The target is a bacterial DUF3577 domain-containing protein.

Target sequence: MTSRQTTAEKPKYFDLDIHGIGYLNRVREVTPENGFPFLSVTIAALRGPADNVQHTHFECVVVGEEAKDLVRQLTPAVEADLKVLVGFHLSDLQAETFIFKNGDRAGTTGISLKSRLLRFQWIKVDGQPFPAPTSEAHNAVA

Starting binder sequence: MTADELEALLEAVIADPDASEETLRRAYEILDRYYDENVAFVAENERLKKVQNRFDRAYRERVLR

Folding the sequences together gives this model.
Amino acid sequence: MTSRQTTAEKPKYFDLDIHGIGYLNRVREVTPENGFPFLSVTIAALRGPADNVQHTHFECVVVGEEAKDLVRQLTPAVEADLKVLVGFHLSDLQAETFIFKNGDRAGTTGISLKSRLLRFQWIKVDGQPFPAPTSEAHNAVA
Amino acid sequence: MTADELEALLEAVIADPDASEETLRRAYEILDRYYDENVAFVAENERLKKVQNRFDRAYRERVLR
Repeated sequence: MTSRQTTAEKPKYFDLDIHGIGYLNRVREVTPENGFPFLSVTIAALRGPADNVQHTHFECVVVGEEAKDLVRQLTPAVEADLKVLVGFHLSDLQAETFIFKNGDRAGTTGISLKSRLLRFQWIKVDGQPFPAPTSEAHNAVA
Repeated sequence: MTADELEALLEAVIADPDASEETLRRAYEILDRYYDENVAFVAENERLKKVQNRFDRAYRERVLR
């Protein structure tokens, strides 16, 4: 016997998902004038051949609660220029245009790729697993 | 504003231990606007990325605590 109201579906999102590997580049706590603060991170996603890697940048709002906690823990590492490499799961990708207001590209159109960061599949900081293994975590892996 | 001008601004604010909270907040807003408009460029410019990271750390430590 299932309760319709207590187990009713959350609004279904269409599957517009991106899975990949990338570096965390910048973490921000954003405070909109007319809204609640949110956590944002930029992901430099690796693309192309492994011997000629290119990057695609995503501006992500961090949505998953576990992902928020992890991003906050990783902020010092990102700010210290450590290589924070992640397996990511993004959703709800959008492309937005803007006009450069300054510099050599003033008056030209830029593109911002925006997405929702749902979770990390795995995390490495300078090649080491994060969170760092403990005796309990090490045993659990086995 | 050019990347060199942004770098010089951020370096100057980082280097000044007496910079007011108001100065740090204004520099943060300038960086955020530049970053939002130039994210791919900033992320691939190793010099600018490094000073941005150092500034973000200083901002968090001196303003956000």

All structures and outcomes here are computed rather than measured, with each effect drawn from a comparison of predicted interfaces.

## Design 1: K50R and D56N

Problem: Does the K50R, D56N variant retain less predicted affinity than the current lead, which is the starting binder?

Solution: Yes, it is predicted to retain less. In the lead, binder Asp56 forms a salt bridge with target Arg26 and rests against target Glu79, while binder Lys50 only grazes target Asp81. The variant cannot be placed reliably, so its contacts are unknown. Losing the charge that pairs with Arg26 is a plausible cause, but this design does not separate the mutations.

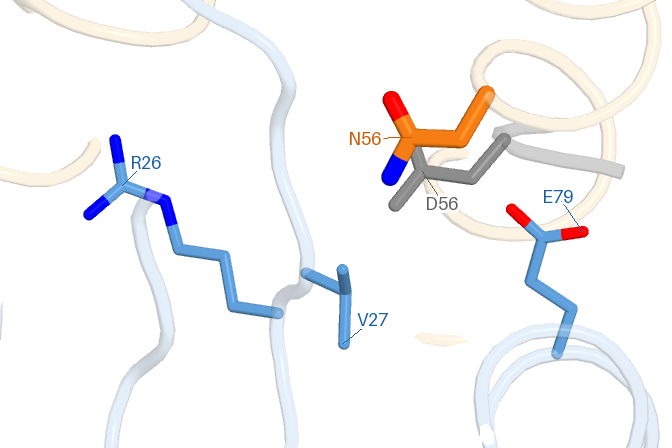
D56N beside target Arg26, Val27 and Glu79, with the old side chain in gray, the new one in orange and target residues in blue. Throughout, dashed lines are the polar contacts of just the one model drawn; the description keeps to bonds found in a majority of the models.

## Design 2: D56R

Problem: Is D56R expected to enhance or reduce affinity?

Solution: It is expected to reduce affinity. The mutation reverses the charge of a residue in the binder's third helix that pairs with target Arg26. No dependable binding arrangement emerges, but exchanging a salt bridge for two neighboring positive charges would account for the loss.

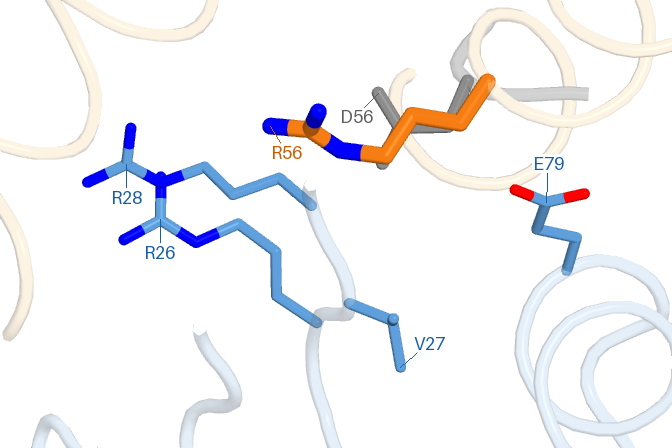
D56R with target Arg26, Val27, Arg28 and Glu79.

## Design 3: L6F and Q52V

Problem: After the L6F and Q52V mutations, does predicted binding go down?

Solution: No, predicted binding goes up, and this design becomes the current lead. Binder position 6, in the first helix, has no consistent target contact as leucine or phenylalanine. At binder position 52, valine lies against target Arg26, as glutamine did. Elsewhere, binder Glu37 gains a hydrogen bond to the backbone of target Lys101, while binder Asn38 and Ala43 lose their packing against target Phe100 and His57, respectively. A compact nonpolar valine may suit the hydrocarbon part of Arg26, though neither mutation can be credited alone.

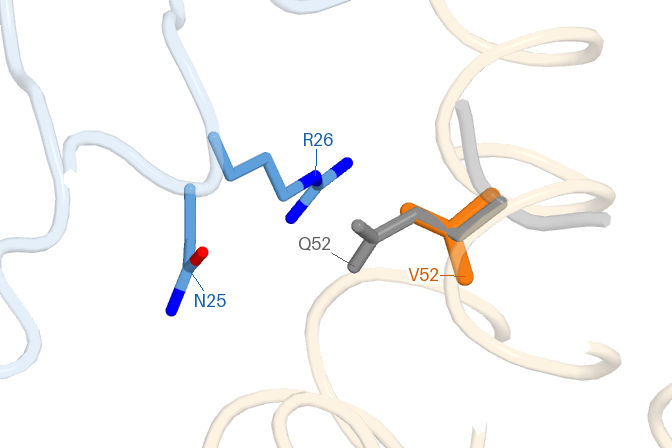
Q52V with target Asn25 and Arg26.

## Design 4: Y28R

Problem: How does the Y28R variant bind compared with the current lead?

Solution: It is modelled to bind more tightly, so Y28R is carried forward. Binder Tyr28, in the second helix, only brushes target Arg26 and Arg28. The new arginine sits close to target Arg26, where like charges would normally repel. These contacts do not explain the gain.

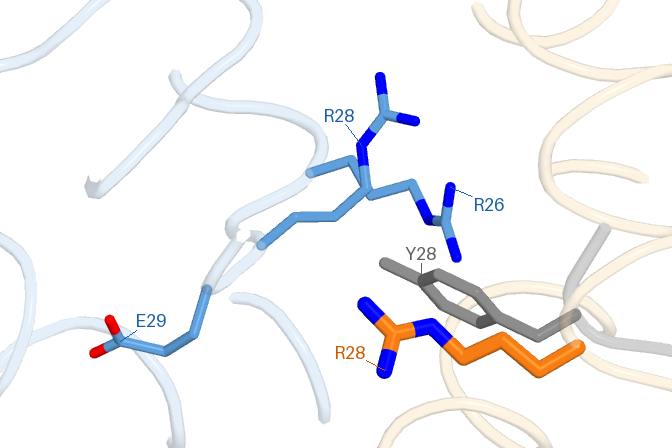
The binder's Y28R mutation with target Arg26, Arg28 and Glu29.

## Design 5: K50Y and N53E

Problem: In short, what is the expected effect of K50Y with N53E on binding?

Solution: The pair is expected to diminish binding greatly. In the current lead, binder Lys50 leans on target Asp81. Binder Asn53 hydrogen-bonds to that aspartate and to the backbone of target Val78, and also touches target Glu79. The variant's position on the target is uncertain. Glutamate would bring negative charge to an acidic patch and remove a hydrogen bond donor, although the bulky tyrosine may contribute too.

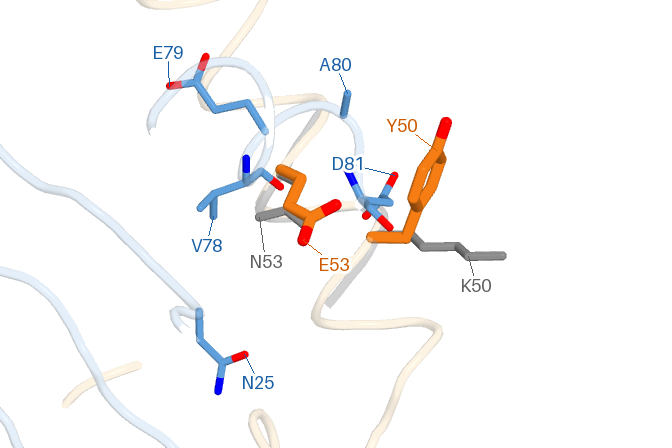
N53E and K50Y, overlaid on the earlier design's pose, with target Val78, Glu79 and Asp81.

## Design 6: A43L

Problem: Does the A43L variant bind more tightly than the current lead?

Solution: Yes, it is predicted to bind far more tightly, and it takes over as the current lead. Binder Ala43, in the second helix, scarcely reaches target Asn25 and His57, whereas leucine settles against Asn25. The larger side chain probably fills space that alanine leaves open. Even a polar target residue can offer a surface for packing.

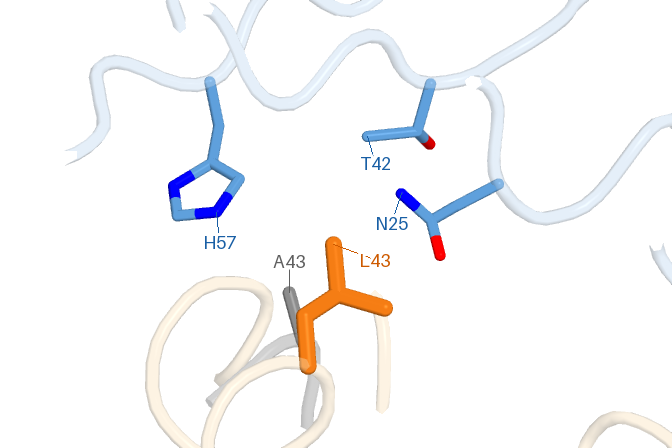
A43L with target Asn25, Thr42 and His57.

## Design 7: N53R

Problem: Does the N53R variant retain less predicted affinity than the current lead?

Solution: Yes, its predicted affinity is much lower. Binder Arg53 touches target Asp81 and forms a salt bridge with it, but gives up asparagine's hydrogen bond to the target's Val78 backbone and its contact with Glu79. Binder Leu43 and Asp56 gain some packing, while binder Glu37 loses its bond to target Lys101 and binder Lys50 leaves Asp81. The precise fit of a short amide seems to matter more here than an opposite charge.

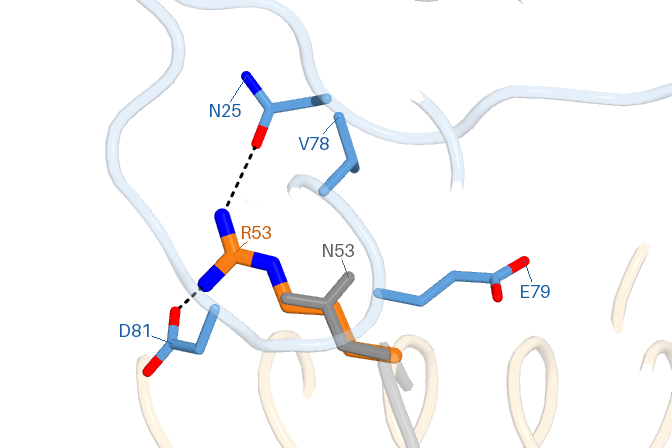
N53R with target Val78, Glu79 and Asp81.

## Design 8: D32Q

Problem: Should we expect D32Q to raise or lower affinity?

Solution: It is expected to lower affinity sharply. Binder Asp32, in the second helix, forms salt bridges with target Arg26 and Arg28, whereas glutamine manages only a hydrogen bond to Arg26. Nearby, binder Leu31 loses contact with Arg26, and binder Tyr35 and Asp36 lose their hold on target Arg28, though binder Asn53 gains packing against target Asp81. The aspartate's charge may keep both arginines positioned for its neighbors.

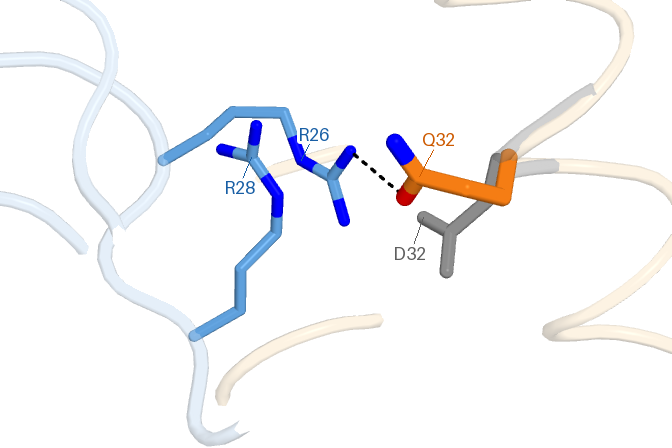
D32Q with target Arg26 and Arg28.

## Design 9: V52Q and N53I

Problem: With V52Q and N53I in place, does predicted binding fall?

Solution: Yes, it is predicted to fall. Binder position 52 returns to glutamine and still touches target Arg26. Binder Ile53 lies against target Glu79 and Asp81, but its side chain cannot make asparagine's hydrogen bonds. Surrounding contacts rearrange, including a new salt bridge from binder Lys49 to Asp81. Both the lost hydrogen bonds and the lost valine could contribute.

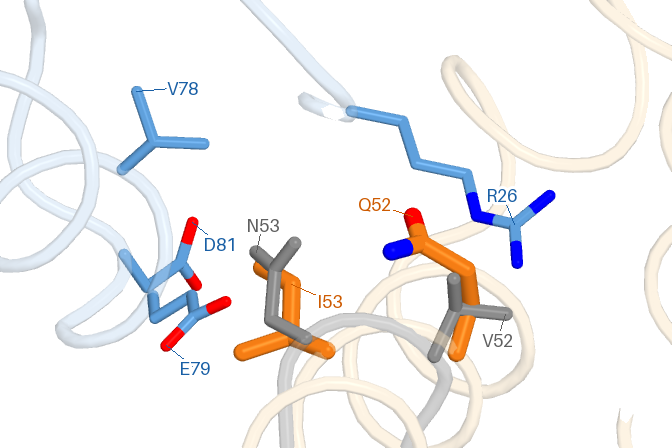
N53I and V52Q with target Arg26, Val78, Glu79 and Asp81.

## Design 10: L43S and D56A

Problem: How does binding by the L43S, D56A variant compare with that of the current lead?

Solution: Its modelled binding is far weaker. Binder Ser43 only skims target Asn25, Thr42 and His57, where leucine sat against Asn25. Binder Ala56 still meets target Glu79 but cannot pair with target Arg26. Binder Asp36 picks up a salt bridge to Arg26, yet binder Leu31 leaves that arginine and binder Tyr35 loses contacts with target Arg28 and Thr42. The loss may reflect poorer packing, the missing charge or both.

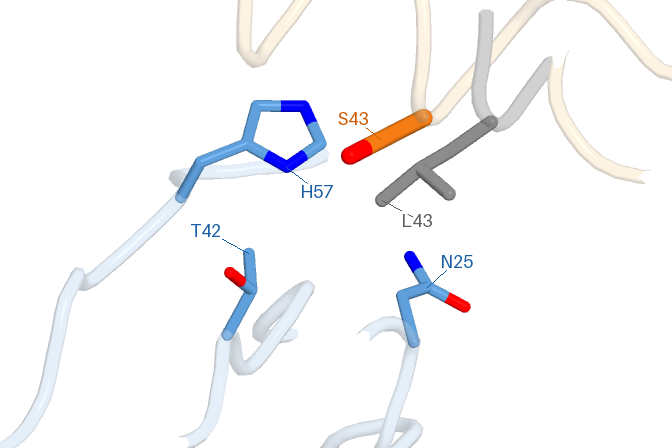
L43S with target Asn25, Thr42 and His57.

## Design 11: Y34F and R60Y

Problem: Briefly, what are Y34F and R60Y expected to do to binding?

Solution: They are expected to weaken it substantially. Binder position 34 makes no lasting target contact with either ring. Binder Arg60, in the third helix, forms a salt bridge with target Glu79, and tyrosine finds no steady partner in its place. That lost bridge is the likelier explanation, though an indirect effect of Y34F cannot be excluded.

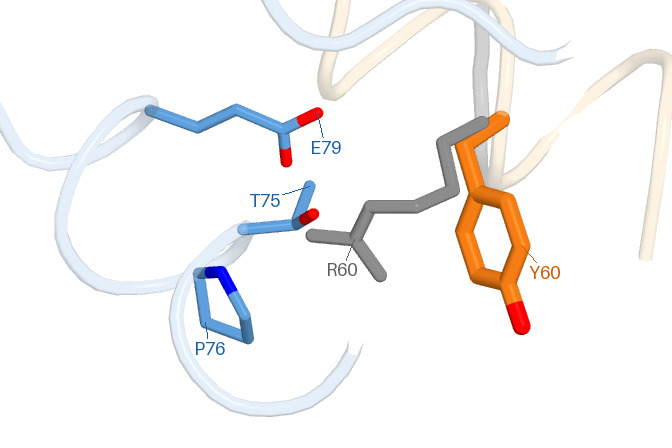
R60Y with target Thr75, Pro76 and Glu79.

## Design 12: L31G

Problem: Does the L31G variant hold the target more tightly than the current lead does?

Solution: No, it is predicted to bind about as tightly, and the lead keeps its leucine. Binder Leu31 rests against target Arg26, a contact that glycine loses. Meanwhile, binder Leu64 comes to touch target Glu29 and binder Lys50 leaves target Asp81. The Leu31 contact may be dispensable, or the new packing may offset its loss.

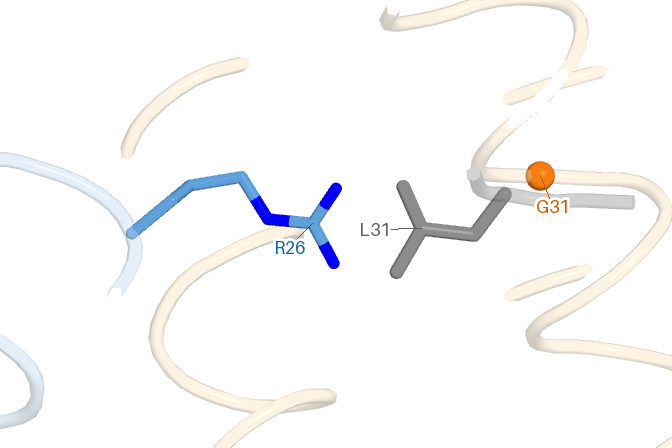
L31G with target Arg26.

## Design 13: D32N and D56L

Problem: Is the D32N, D56L variant left with less predicted affinity than the current lead?

Solution: Yes, it is predicted to have far less. Binder Asp32 and Asp56 both form salt bridges with target Arg26, and Asp32 also pairs with target Arg28. The variant yields no trustworthy complex to inspect. Both replacements are neutral, which probably deprives these arginines of important partners on the second and third helices at once.

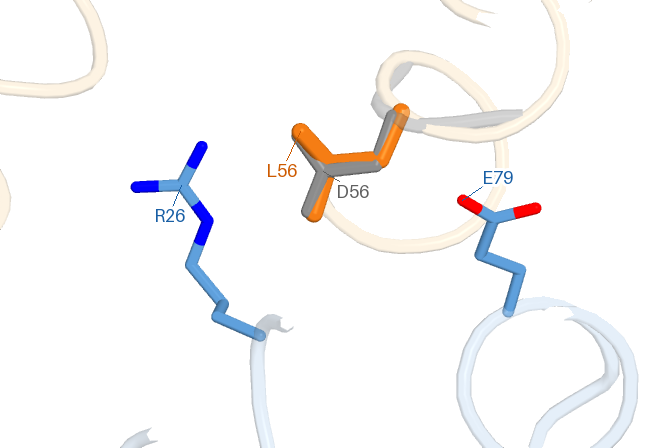
D56L, overlaid on the earlier design's pose, with target Arg26 and Glu79.

## Design 14: V39G and D56N

Problem: Does predicted binding drop after V39G and D56N?

Solution: Yes, the predicted drop is large. In the current lead, binder Val39 sits against target His57 and binder Asp56 pairs with target Arg26. How the variant meets the target is unresolved. Glycine removes a packing side chain and asparagine removes a charge, and this design cannot show how much each matters.

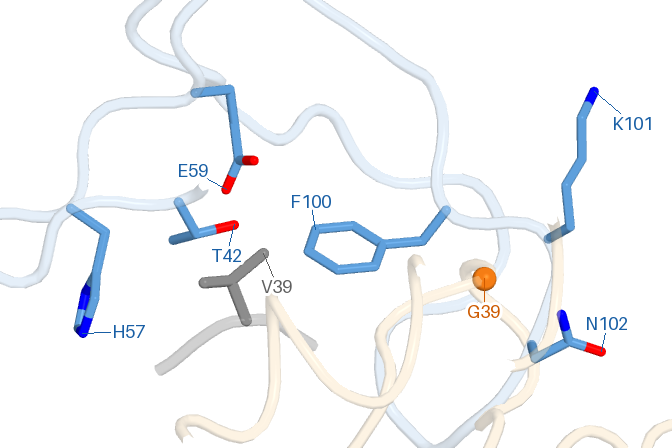
V39G, overlaid on the earlier design's pose, with target Thr42, His57, Glu59 and Phe100.

## Design 15: D32N and N53K

Problem: How would you describe binding by the D32N, N53K variant relative to the current lead?

Solution: It is computed to bind much more weakly. Its placement is too uncertain to assign contacts. D32N removes the charge facing target Arg26 and Arg28, while N53K replaces the amide bonded to target Val78 and Asp81. Lysine may fit poorly there, as arginine seems to in Design 7, but either mutation could account for the result.

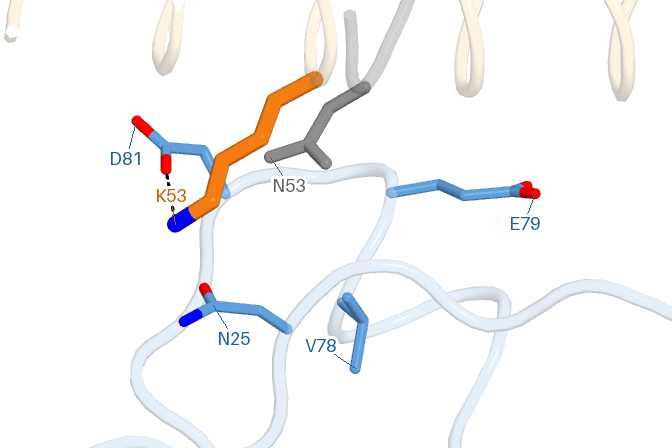
N53K with target Val78, Glu79 and Asp81.

## Design 16: K49A

Problem: What effect is K49A expected to have on binding?

Solution: It is expected to diminish binding severely. Binder Lys49, in the third helix, makes only glancing contact with target Asn25 and Asp81, and alanine still grazes Asp81. Farther away, binder Asp36 comes near the like-charged target Glu59, binder Tyr35 leaves target Arg28, and binder Glu37 loses its bond to the target's Lys101 backbone. The local contacts do not explain so large a loss, and the binder may be shifting as a whole.

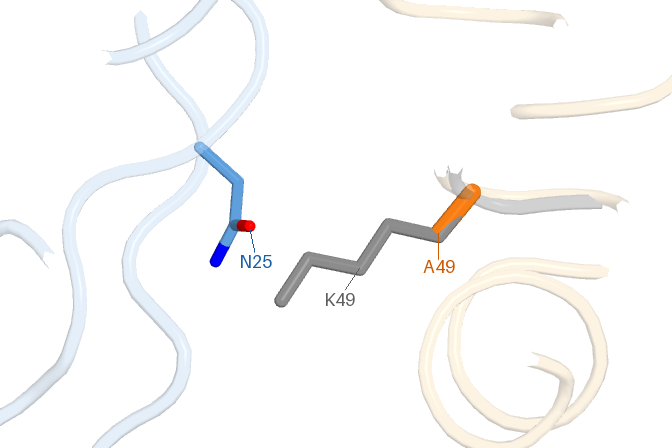
K49A with target Asn25.

## Design 17: E44L and K50R

Problem: Do E44L and K50R give tighter binding than the current lead?

Solution: No, predicted binding is about the same, and neither mutation is kept. Binder Glu44 hardly reaches target His57, and leucine there has no regular partner. Binder Arg50 lies against target Asp81 just as lysine does. This apparent tolerance points toward D56N as the cause of the loss in Design 1, although the surrounding sequence differs.

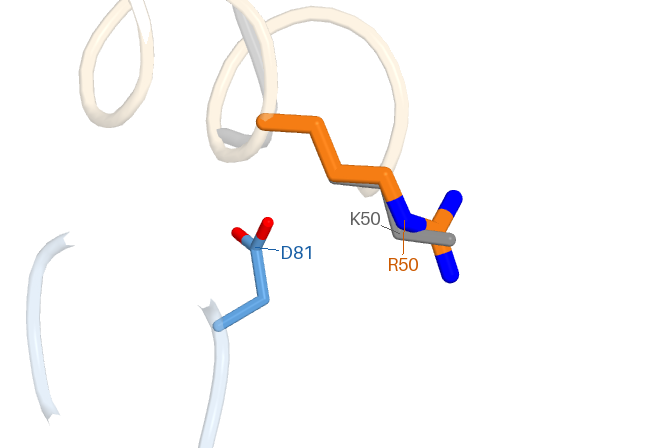
K50R with target Asp81.

## Design 18: V39G

Problem: Does the variant with V39G alone bind more tightly than the current lead?

Solution: No, it is predicted to bind far less tightly. Binder Val39, in the second helix, nestles against target His57, and with glycine there the binder has no convincing placement. Lost packing, a more flexible helix or both may be responsible. V39G is therefore enough to cause a large predicted loss without the D56N that accompanies it in Design 14.

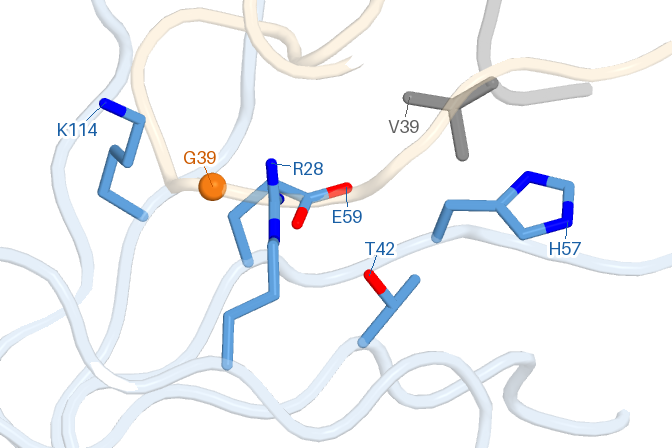
V39G, overlaid on the earlier design's pose, with target Arg28, Thr42, His57 and Glu59.

## The best design and what the target favors

The best design overall is Design 6, which carries L6F, Y28R, A43L and Q52V. It is predicted to bind far better than the starting binder, and its interface is modelled with confidence.

Final binder sequence: MTADEFEALLEAVIADPDASEETLRRAREILDRYYDENVAFVLENERLKKVVNRFDRAYRERVLR

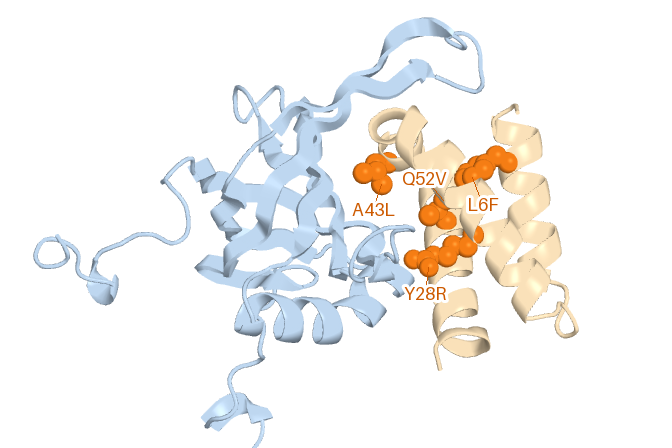
The whole final complex, with the target in pale blue, the binder in pale orange and side chains that differ from the start as orange spheres.

The predictions favor a binder whose second and third helices match two oppositely charged patches. Target Arg26 and Arg28 call for acidic partners, supplied by binder Asp32 and Asp56 and supported by Asp36. The acidic patch around target Glu79 and Asp81 favors a short hydrogen-bonding amide at binder position 53 and probably a positive side chain at 60. Binder Lys49 is also favored despite its faint contacts. So is binder Arg28, which in the final complex hydrogen-bonds to the backbone of target Glu29.

For packing, the predictions favor nonpolar side chains: binder Val39 against target His57, binder Leu43 against target Asn25 and, less certainly, binder Val52 against target Arg26. Binder Tyr35 contacts both target arginines and Thr42, and binder Glu37 reaches the target's Phe98 to Asn102 stretch, though no mutation tests either. Binder positions 31, 44 and 50 appear more tolerant.

The predictions argue against removing the negative charge at binder position 32 or 56, trading Asn53 for a charged or nonpolar residue, or cutting Val39, Leu43 or Lys49 down to a very small one.